# Reading side-chain swaps in a minibinder against a GIY-YIG protein

The target is a GIY-YIG domain-containing protein from Gammaproteobacteria.

Target sequence: MQTTEDCWFLYMVRTASGALYTGITTDVARRFLQHQQGTGAKALRGKGPLTLVFQCPAGDRSRASKLEYRLKQQPRADKLRLVEQQPDNLLLWLTGQP

Starting binder: DELKEALKEAVRRRYNRINNAILQRFHARVEAALAKAGSGEEKARIQKRAQKIQVLLIAMGQEKYRRLVRLIDQ

Predicted structure:
Amino acid sequence: MQTTEDCWFLYMVRTASGALYTGITTDVARRFLQHQQGTGAKALRGKGPLTLVFQCPAGDRSRASKLEYRLKQQPRADKLRLVEQQPDNLLLWLTGQP
Amino acid sequence: DELKEALKEAVRRRYNRINNAILQRFHARVEAALAKAGSGEEKARIQKRAQKIQVLLIAMGQEKYRRLVRLIDQ
């Protein structure tokens, strides 16, 4: 059992076709396994093999949700740049986007 | 206090840097193994094992992060 207040993560998954999926969770390993097994996000069903290409601690649920929303608004090219650069401060990276 | 917050920031940066790099290296090794595989059955076995190991690597990094944060907070 864990407290969930400051235990949220943001993560990104790449599908076999190269599509990118962004999510938040309190347990990245469990959520990723759900995606692999087809019991997670509908968008990822049948899209394996799946690759986790980015993850970071994201604070509490509110902060994680704000980061998720901002990242989902980014164009695919910027998401690919994020995956390539692997920044250690996602919020700072997002504020530095053109 | 400010010391705890500085330590947590260091742990967050370590988590981001180390765990993402571990997964990148792992995926590169899997791609190399798939390229050397001599049959579709061997490729399928490699991929099935790689999918399981990926989950293990994610869980190990996440647990180490949680342990360090708990130590800082006590």

Every structure here is predicted, and every binding outcome is computed from those structures rather than measured.

## 1. Tyr15Leu and Gln24Arg

Would a binder carrying Tyr15Leu and Gln24Arg be a stronger or a weaker candidate than the starting design?

Prediction: Stronger, it seems. Both swaps lie in the binder's first helix. Tyr15 rests against target Phe9, Gln55, Cys56 and Pro57, whereas the smaller leucine has no lasting contact. Gln24 only grazes target Val83 and Gln86, but the longer arginine hydrogen-bonds to the backbone of target Glu84. Binder Arg66 also gains a salt bridge to target Asp27. Neither swap can be credited alone, and both enter the running best.

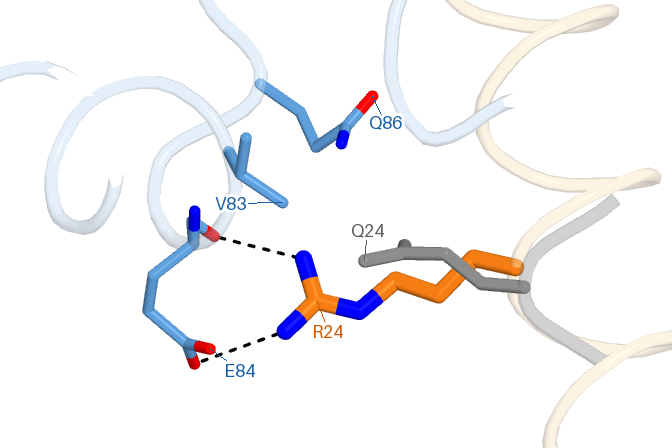
Gln24Arg beside target Val83, Glu84 and Gln86, with the old side chain gray, the new one orange and target residues blue. Only one of the repeated predictions is pictured each time, with dashes for its possible hydrogen bonds; some don't hold up in repeat predictions, and the text doesn't count them.

## 2. Asn16His and Asn20His

What do Asn16His and Asn20His do to binding?

Prediction: They impair it severely. In the first helix, His16 trades packing against target Cys56 and Pro57 for contact with Phe54 and backbone hydrogen bonds to Gln55 and Pro87. His20 keeps the bond to target Gln86 but loses the one to the Gln55 backbone. Binder Arg24 and His27 lose bonds too, suggesting that the bulkier rings fit poorly along this target strand.

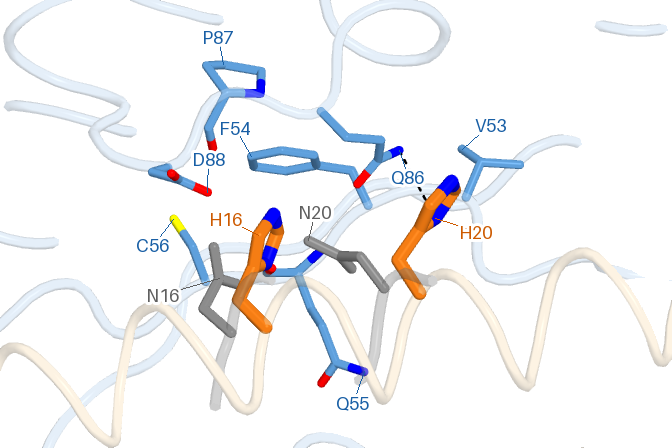
Asn16His and Asn20His near target Phe54, Gln55, Cys56, Gln86 and Pro87.

## 3. Arg12Tyr

Which binds more tightly, the Arg12Tyr variant or the running best?

Prediction: The running best does. Either side chain lies against target Pro57, so the local contact does not explain the drop. On the second helix, binder Gln62 loses a bond to the backbone of target Ala29, though other contacts form. Arginine's charge or flexibility may suit this spot better than a rigid ring.

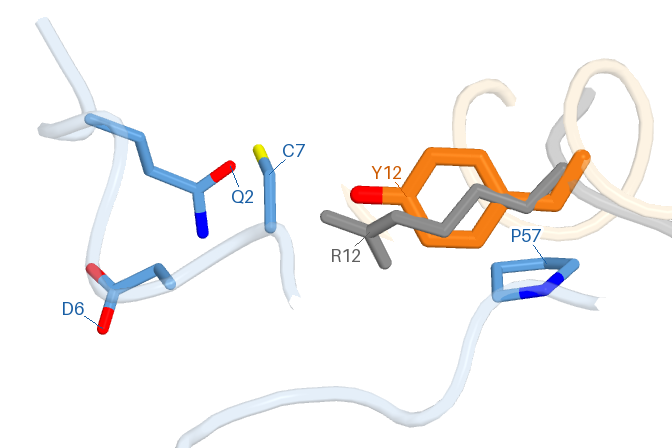
Arg12Tyr with target Asp6, Cys7 and Pro57.

## 4. Arg13Asn and Val55Trp

Suppose you are considering ordering the variant with Arg13Asn and Val55Trp. Does it bind better or worse than the running best?

Prediction: Worse; modelled binding drops. Arg13 leans on target Asn89, which the shorter asparagine hardly reaches. On the second helix, Val55 meets target Phe32, while tryptophan instead packs against target Ala29 and bonds to its backbone. Losing a compact hydrophobic contact may hurt, although either swap could be responsible.

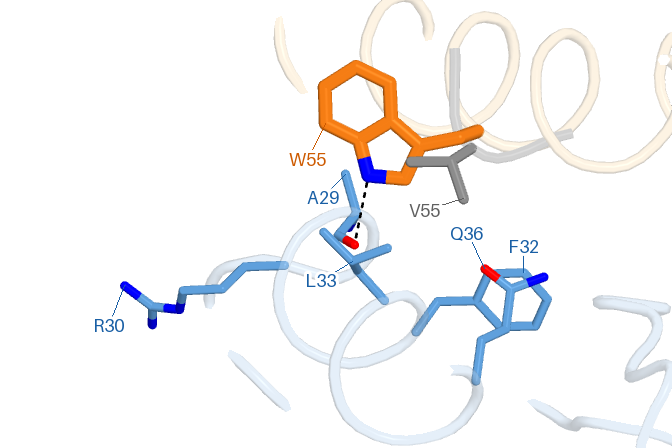
Val55Trp near target Ala29, Phe32 and Leu33.

## 5. Arg13His and Asn20His

Would Arg13His with Asn20His make a stronger or a weaker candidate?

Prediction: Weaker, it seems. His13 exchanges contact with target Asn89 for a bond to the Asp88 backbone. His20 again lacks the bond to the backbone of target Gln55, and binder His27 again loses its bond to target Leu52. The repetition suggests that the small Asn20 amide helps align the helix with the strand, though Asn20His is not tested alone.

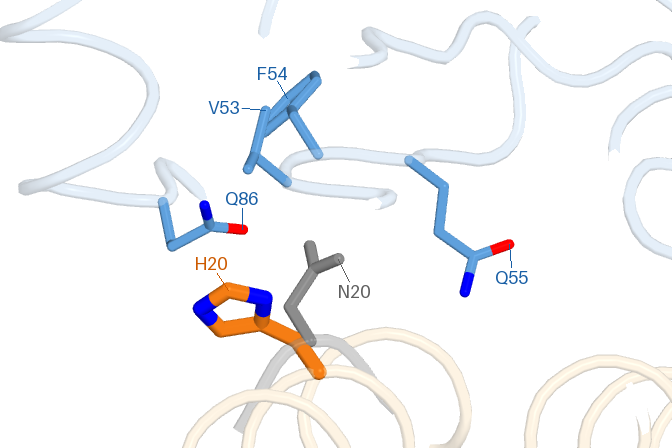
Asn20His beside target Phe54, Gln55 and Gln86.

## 6. Arg13Glu and Ile58Glu

How do Arg13Glu and Ile58Glu affect binding?

Prediction: They impair it. Ile58, on the second helix, sits in a hydrophobic patch of target Val28, Ala29, Phe32 and Leu52. Glutamate contacts target Gln55 instead, the binder shifts, and binder Asn20 loses its hydrogen bonds. Glu13 only brushes target Asn89. The cost of burying a charge at position 58 is a plausible cause, but Glu13 may contribute.

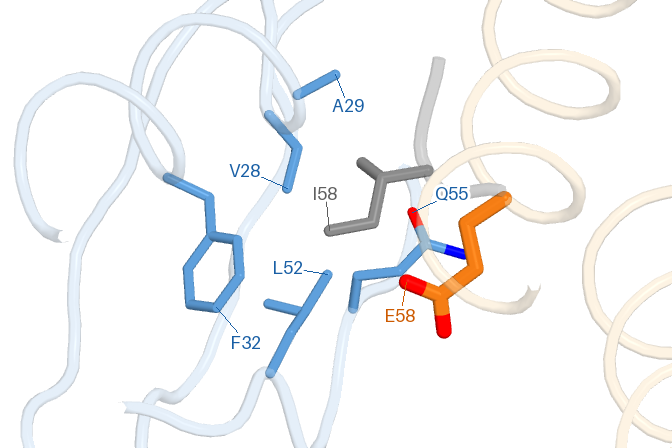
Ile58Glu among target Val28, Ala29, Phe32, Leu52 and Gln55.

## 7. Leu23Trp and Val55Ile

Compare the variant carrying Leu23Trp and Val55Ile with the running best: which binds more tightly?

Prediction: The running best, by a wide margin. Leu23 scarcely meets the target, whereas tryptophan presses against target Leu52 and Val53. Ile55 keeps target Phe32 and adds Leu33. Yet binder Asn20 and Arg24 lose their hydrogen bonds. The added bulk may hold the first helix away from its polar partners, so more packing need not mean a better fit.

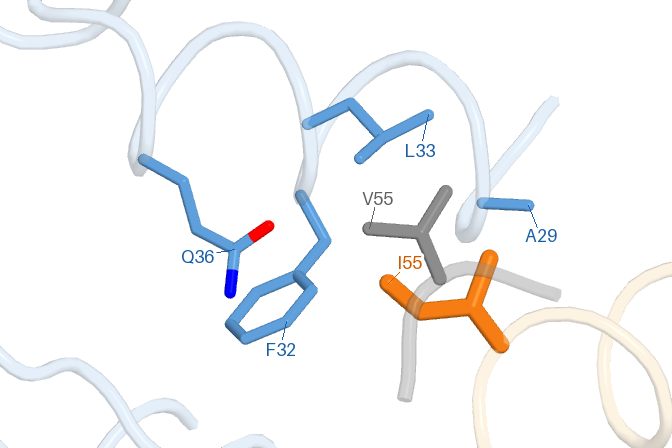
Val55Ile beside target Phe32 and Leu33.

## 8. Gln47Pro and Arg66Glu

If you ordered the variant with Gln47Pro and Arg66Glu, should you expect better or worse binding?

Prediction: Worse; computed binding falls. Both positions are on the second helix. Arg66 bonds to the backbone of target Thr26 and pairs with Asp27; glutamate, negative like that aspartate, keeps neither contact. Proline loses most of Gln47's contact with target Pro49 and also tends to strain helices. Either change could explain the loss.

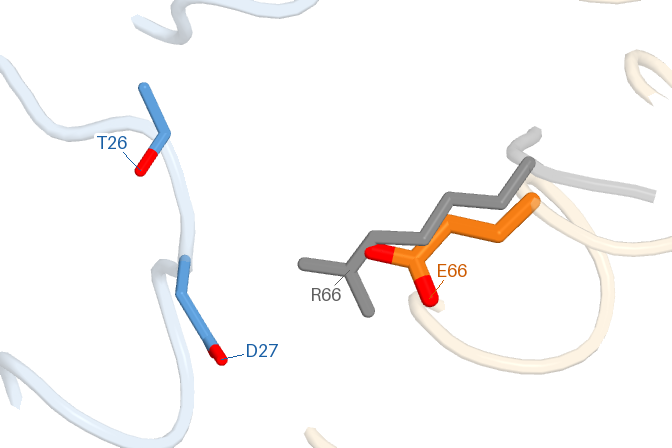
Arg66Glu with target Thr26 and Asp27.

## 9. Arg24Gln and Asp73His

Is the variant with Arg24Gln and Asp73His a stronger or a weaker candidate?

Prediction: Stronger, it seems. The restored Gln24 lies against target Gln86, giving up arginine's bond to target Glu84, and binder Asn16 gains a bond to the backbone of target Gln55. Near the binder's end, Asp73 grazes target Gln2, while histidine has no stable partner. The contacts do not reveal which swap helps, but Arg24 is evidently dispensable. Both swaps join the running best.

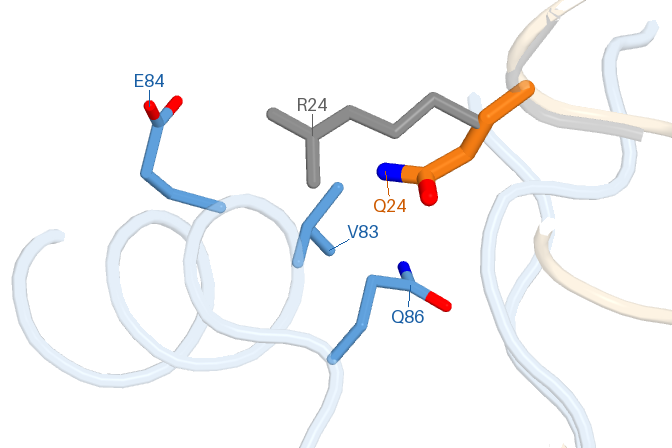
Arg24Gln near target Val83, Glu84 and Gln86.

## 10. Gln54Leu and Tyr65Gly

What happens to binding with Gln54Leu and Tyr65Gly?

Prediction: It is greatly impaired. On the second helix, Gln54 touches target Phe32 and hydrogen-bonds to the backbones of target Leu50 and Leu52. Leucine preserves the packing, but its side chain cannot form those bonds. Glycine removes Tyr65's contacts with target Phe9 and Pro57 and may loosen the helix. The two costs cannot be separated here.

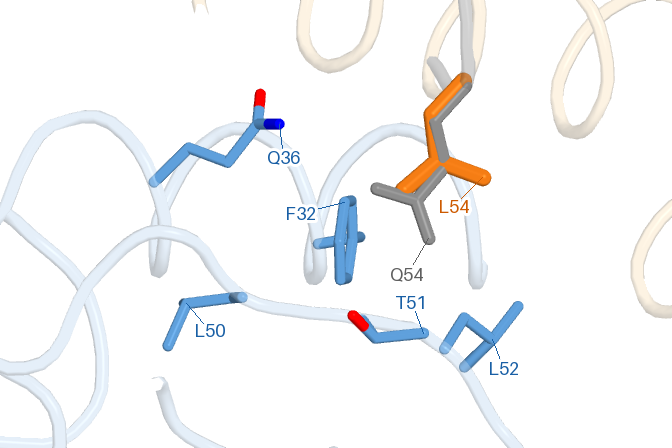
Gln54Leu with target Phe32, Leu50 and Leu52.

## 11. Arg17Asn and Ile58Phe

Which holds the target more tightly, the variant with Arg17Asn and Ile58Phe or the running best?

Prediction: The running best, by far. There, Arg17 on the first helix forms a salt bridge with target Asp88, and Ile58 fills the hydrophobic patch around target Phe32. The variant cannot be placed reliably, so its contacts are unknown. Asparagine lacks the charge for that bridge, and phenylalanine may be too large for the patch.

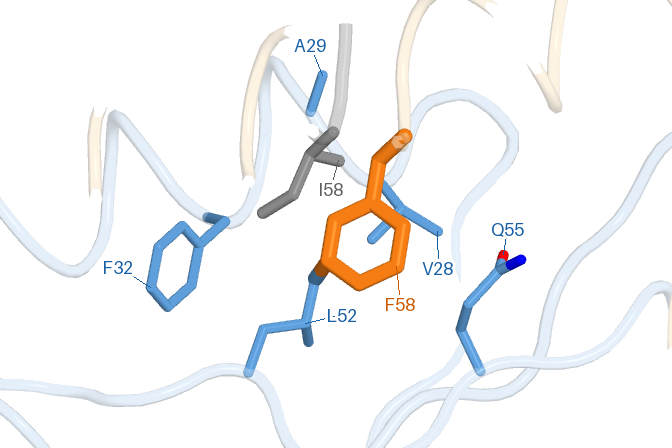
Ile58Phe among target Val28, Ala29, Phe32 and Leu52.

## 12. Asn19Gln and Leu68Gln

You are weighing an order for the variant with Asn19Gln and Leu68Gln. Does it bind better or worse?

Prediction: Worse; expected binding drops. On the first helix, Gln19 reaches target Gln55, which asparagine only skims. Position 68, on the second, has no persistent target contact either way. Binder Arg13 loses touch with target Asp88, but other contacts appear, leaving no clear explanation. Leu68 may support the binder's own fold.

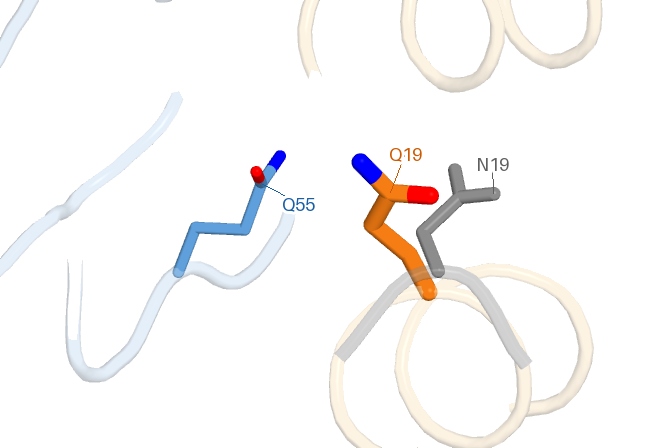
Asn19Gln beside target Gln55.

## 13. Tyr65Arg

Would the Tyr65Arg variant be a stronger or a weaker candidate?

Prediction: Stronger, it seems. Arginine keeps tyrosine's contact with target Phe9 but leaves Pro57. Binder Arg12 now settles against target Cys7 and Pro57, and binder Arg13 bonds to the backbone of target Asp88. Removing the broad ring may give the first helix room to seat itself. This swap earns the credit alone and joins the running best.

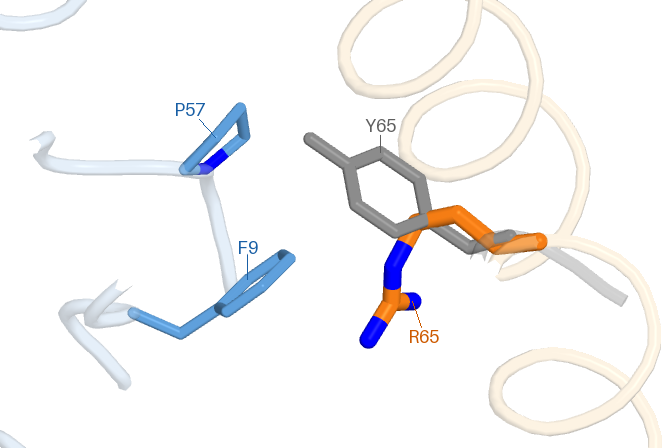
Tyr65Arg with target Phe9 and Pro57.

## 14. Leu23Arg and Gln54Met

What do Leu23Arg and Gln54Met do to binding?

Prediction: They impair it sharply. No trustworthy arrangement of the complex emerges, so only the old contacts offer clues. Methionine cannot reproduce the Gln54 amide's bonds to the backbones of target Leu50 and Leu52. Arginine brings length and charge where Leu23 lightly touches target Leu52 and Gln55. Either could upset the fit.

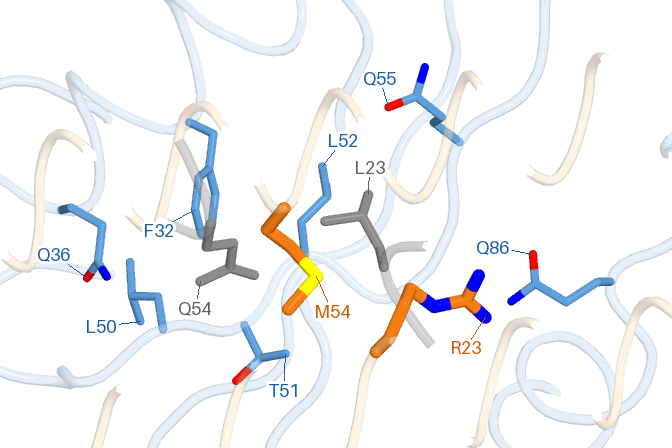
Gln54Met and Leu23Arg near target Phe32, Leu50, Leu52 and Gln55.

## 15. Gln62Tyr and Arg66Asn

Set the variant with Gln62Tyr and Arg66Asn against the running best: which binds more tightly?

Prediction: The running best does, by a large margin. On the second helix, Gln62 hydrogen-bonds to target Asp27 and the backbones of Val28 and Ala29. Tyrosine replaces this network with packing against target Phe9, Thr26 and Asp27 and a bond to the Thr26 backbone. Asn66 loses both arginine's bond to target Thr26 and its salt bridge to Asp27. The new packing apparently cannot repay these polar losses.

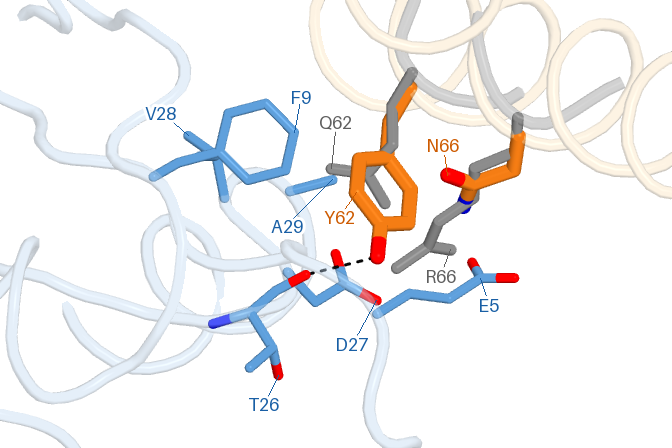
Gln62Tyr and Arg66Asn with target Phe9, Thr26, Asp27, Val28 and Ala29.

## 16. Gln47Met and Arg65Leu

Before ordering the variant with Gln47Met and Arg65Leu, would you expect better or worse binding?

Prediction: Neither; it is about the same. Methionine rests on target Pro49 as glutamine does, and leucine meets target Phe9 as arginine does. Some hydrogen bonds disappear elsewhere, while binder Lys8 gains a salt bridge to target Glu5. Unless the swaps offset each other, position 65 does not need a charge. Neither is carried forward.

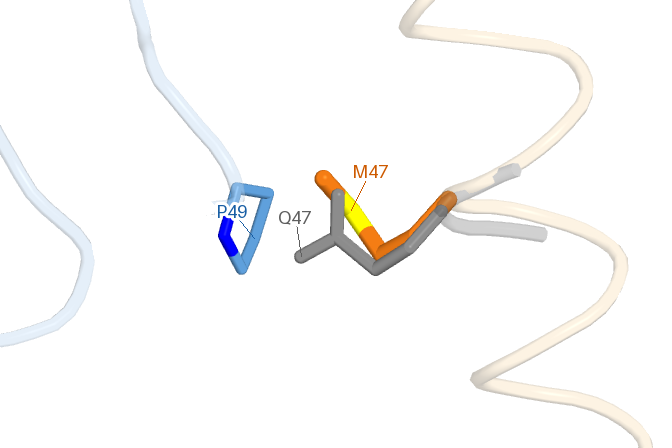
Gln47Met beside target Pro49.

## What this target wants from a binder

The overall best is variant 13: DELKEALKEAVRRRLNRINNAILQRFHARVEAALAKAGSGEEKARIQKRAQKIQVLLIAMGQEKRRRLVRLIHQ

It differs from the start by Tyr15Leu, Tyr65Arg and Asp73His, and its predicted binding is far better.

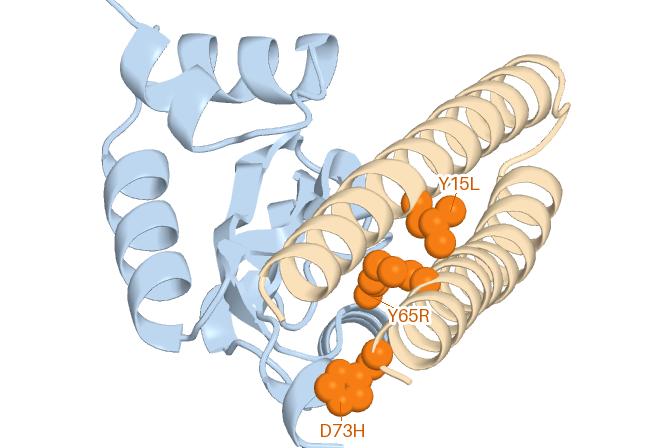
The whole final complex, with the target pale blue, the binder pale orange and side chains that differ from the start as orange spheres.

On the binder's second helix, the predictions favor compact hydrophobic side chains flanked by polar ones. Val55 and Ile58 cover the patch around target Phe32. On one side, the amide of binder Gln54 bonds to the backbones of target Leu50 and Leu52. On the other, binder Gln62 and the positive Arg66 engage target Asp27 and the neighboring backbone. Against target Phe9, position 65 fares better with arginine than tyrosine, and leucine appears acceptable.

On the first helix, the predictions favor small amides at Asn16 and Asn20, bonded to the backbone of target Gln55, with binder His27 bonded to that of target Leu52. Arginine is preferred over tyrosine at position 12, near target Pro57, and the best design keeps Arg13 and Arg17 beside target Asp88.

Most swaps come in pairs, so the cautions are inferences. The predictions argue against charge or an aromatic ring at binder position 58, extra bulk at 23 and 55, histidine at 16 and 20, and losing the side-chain hydrogen bonds at 54, 62 and 66.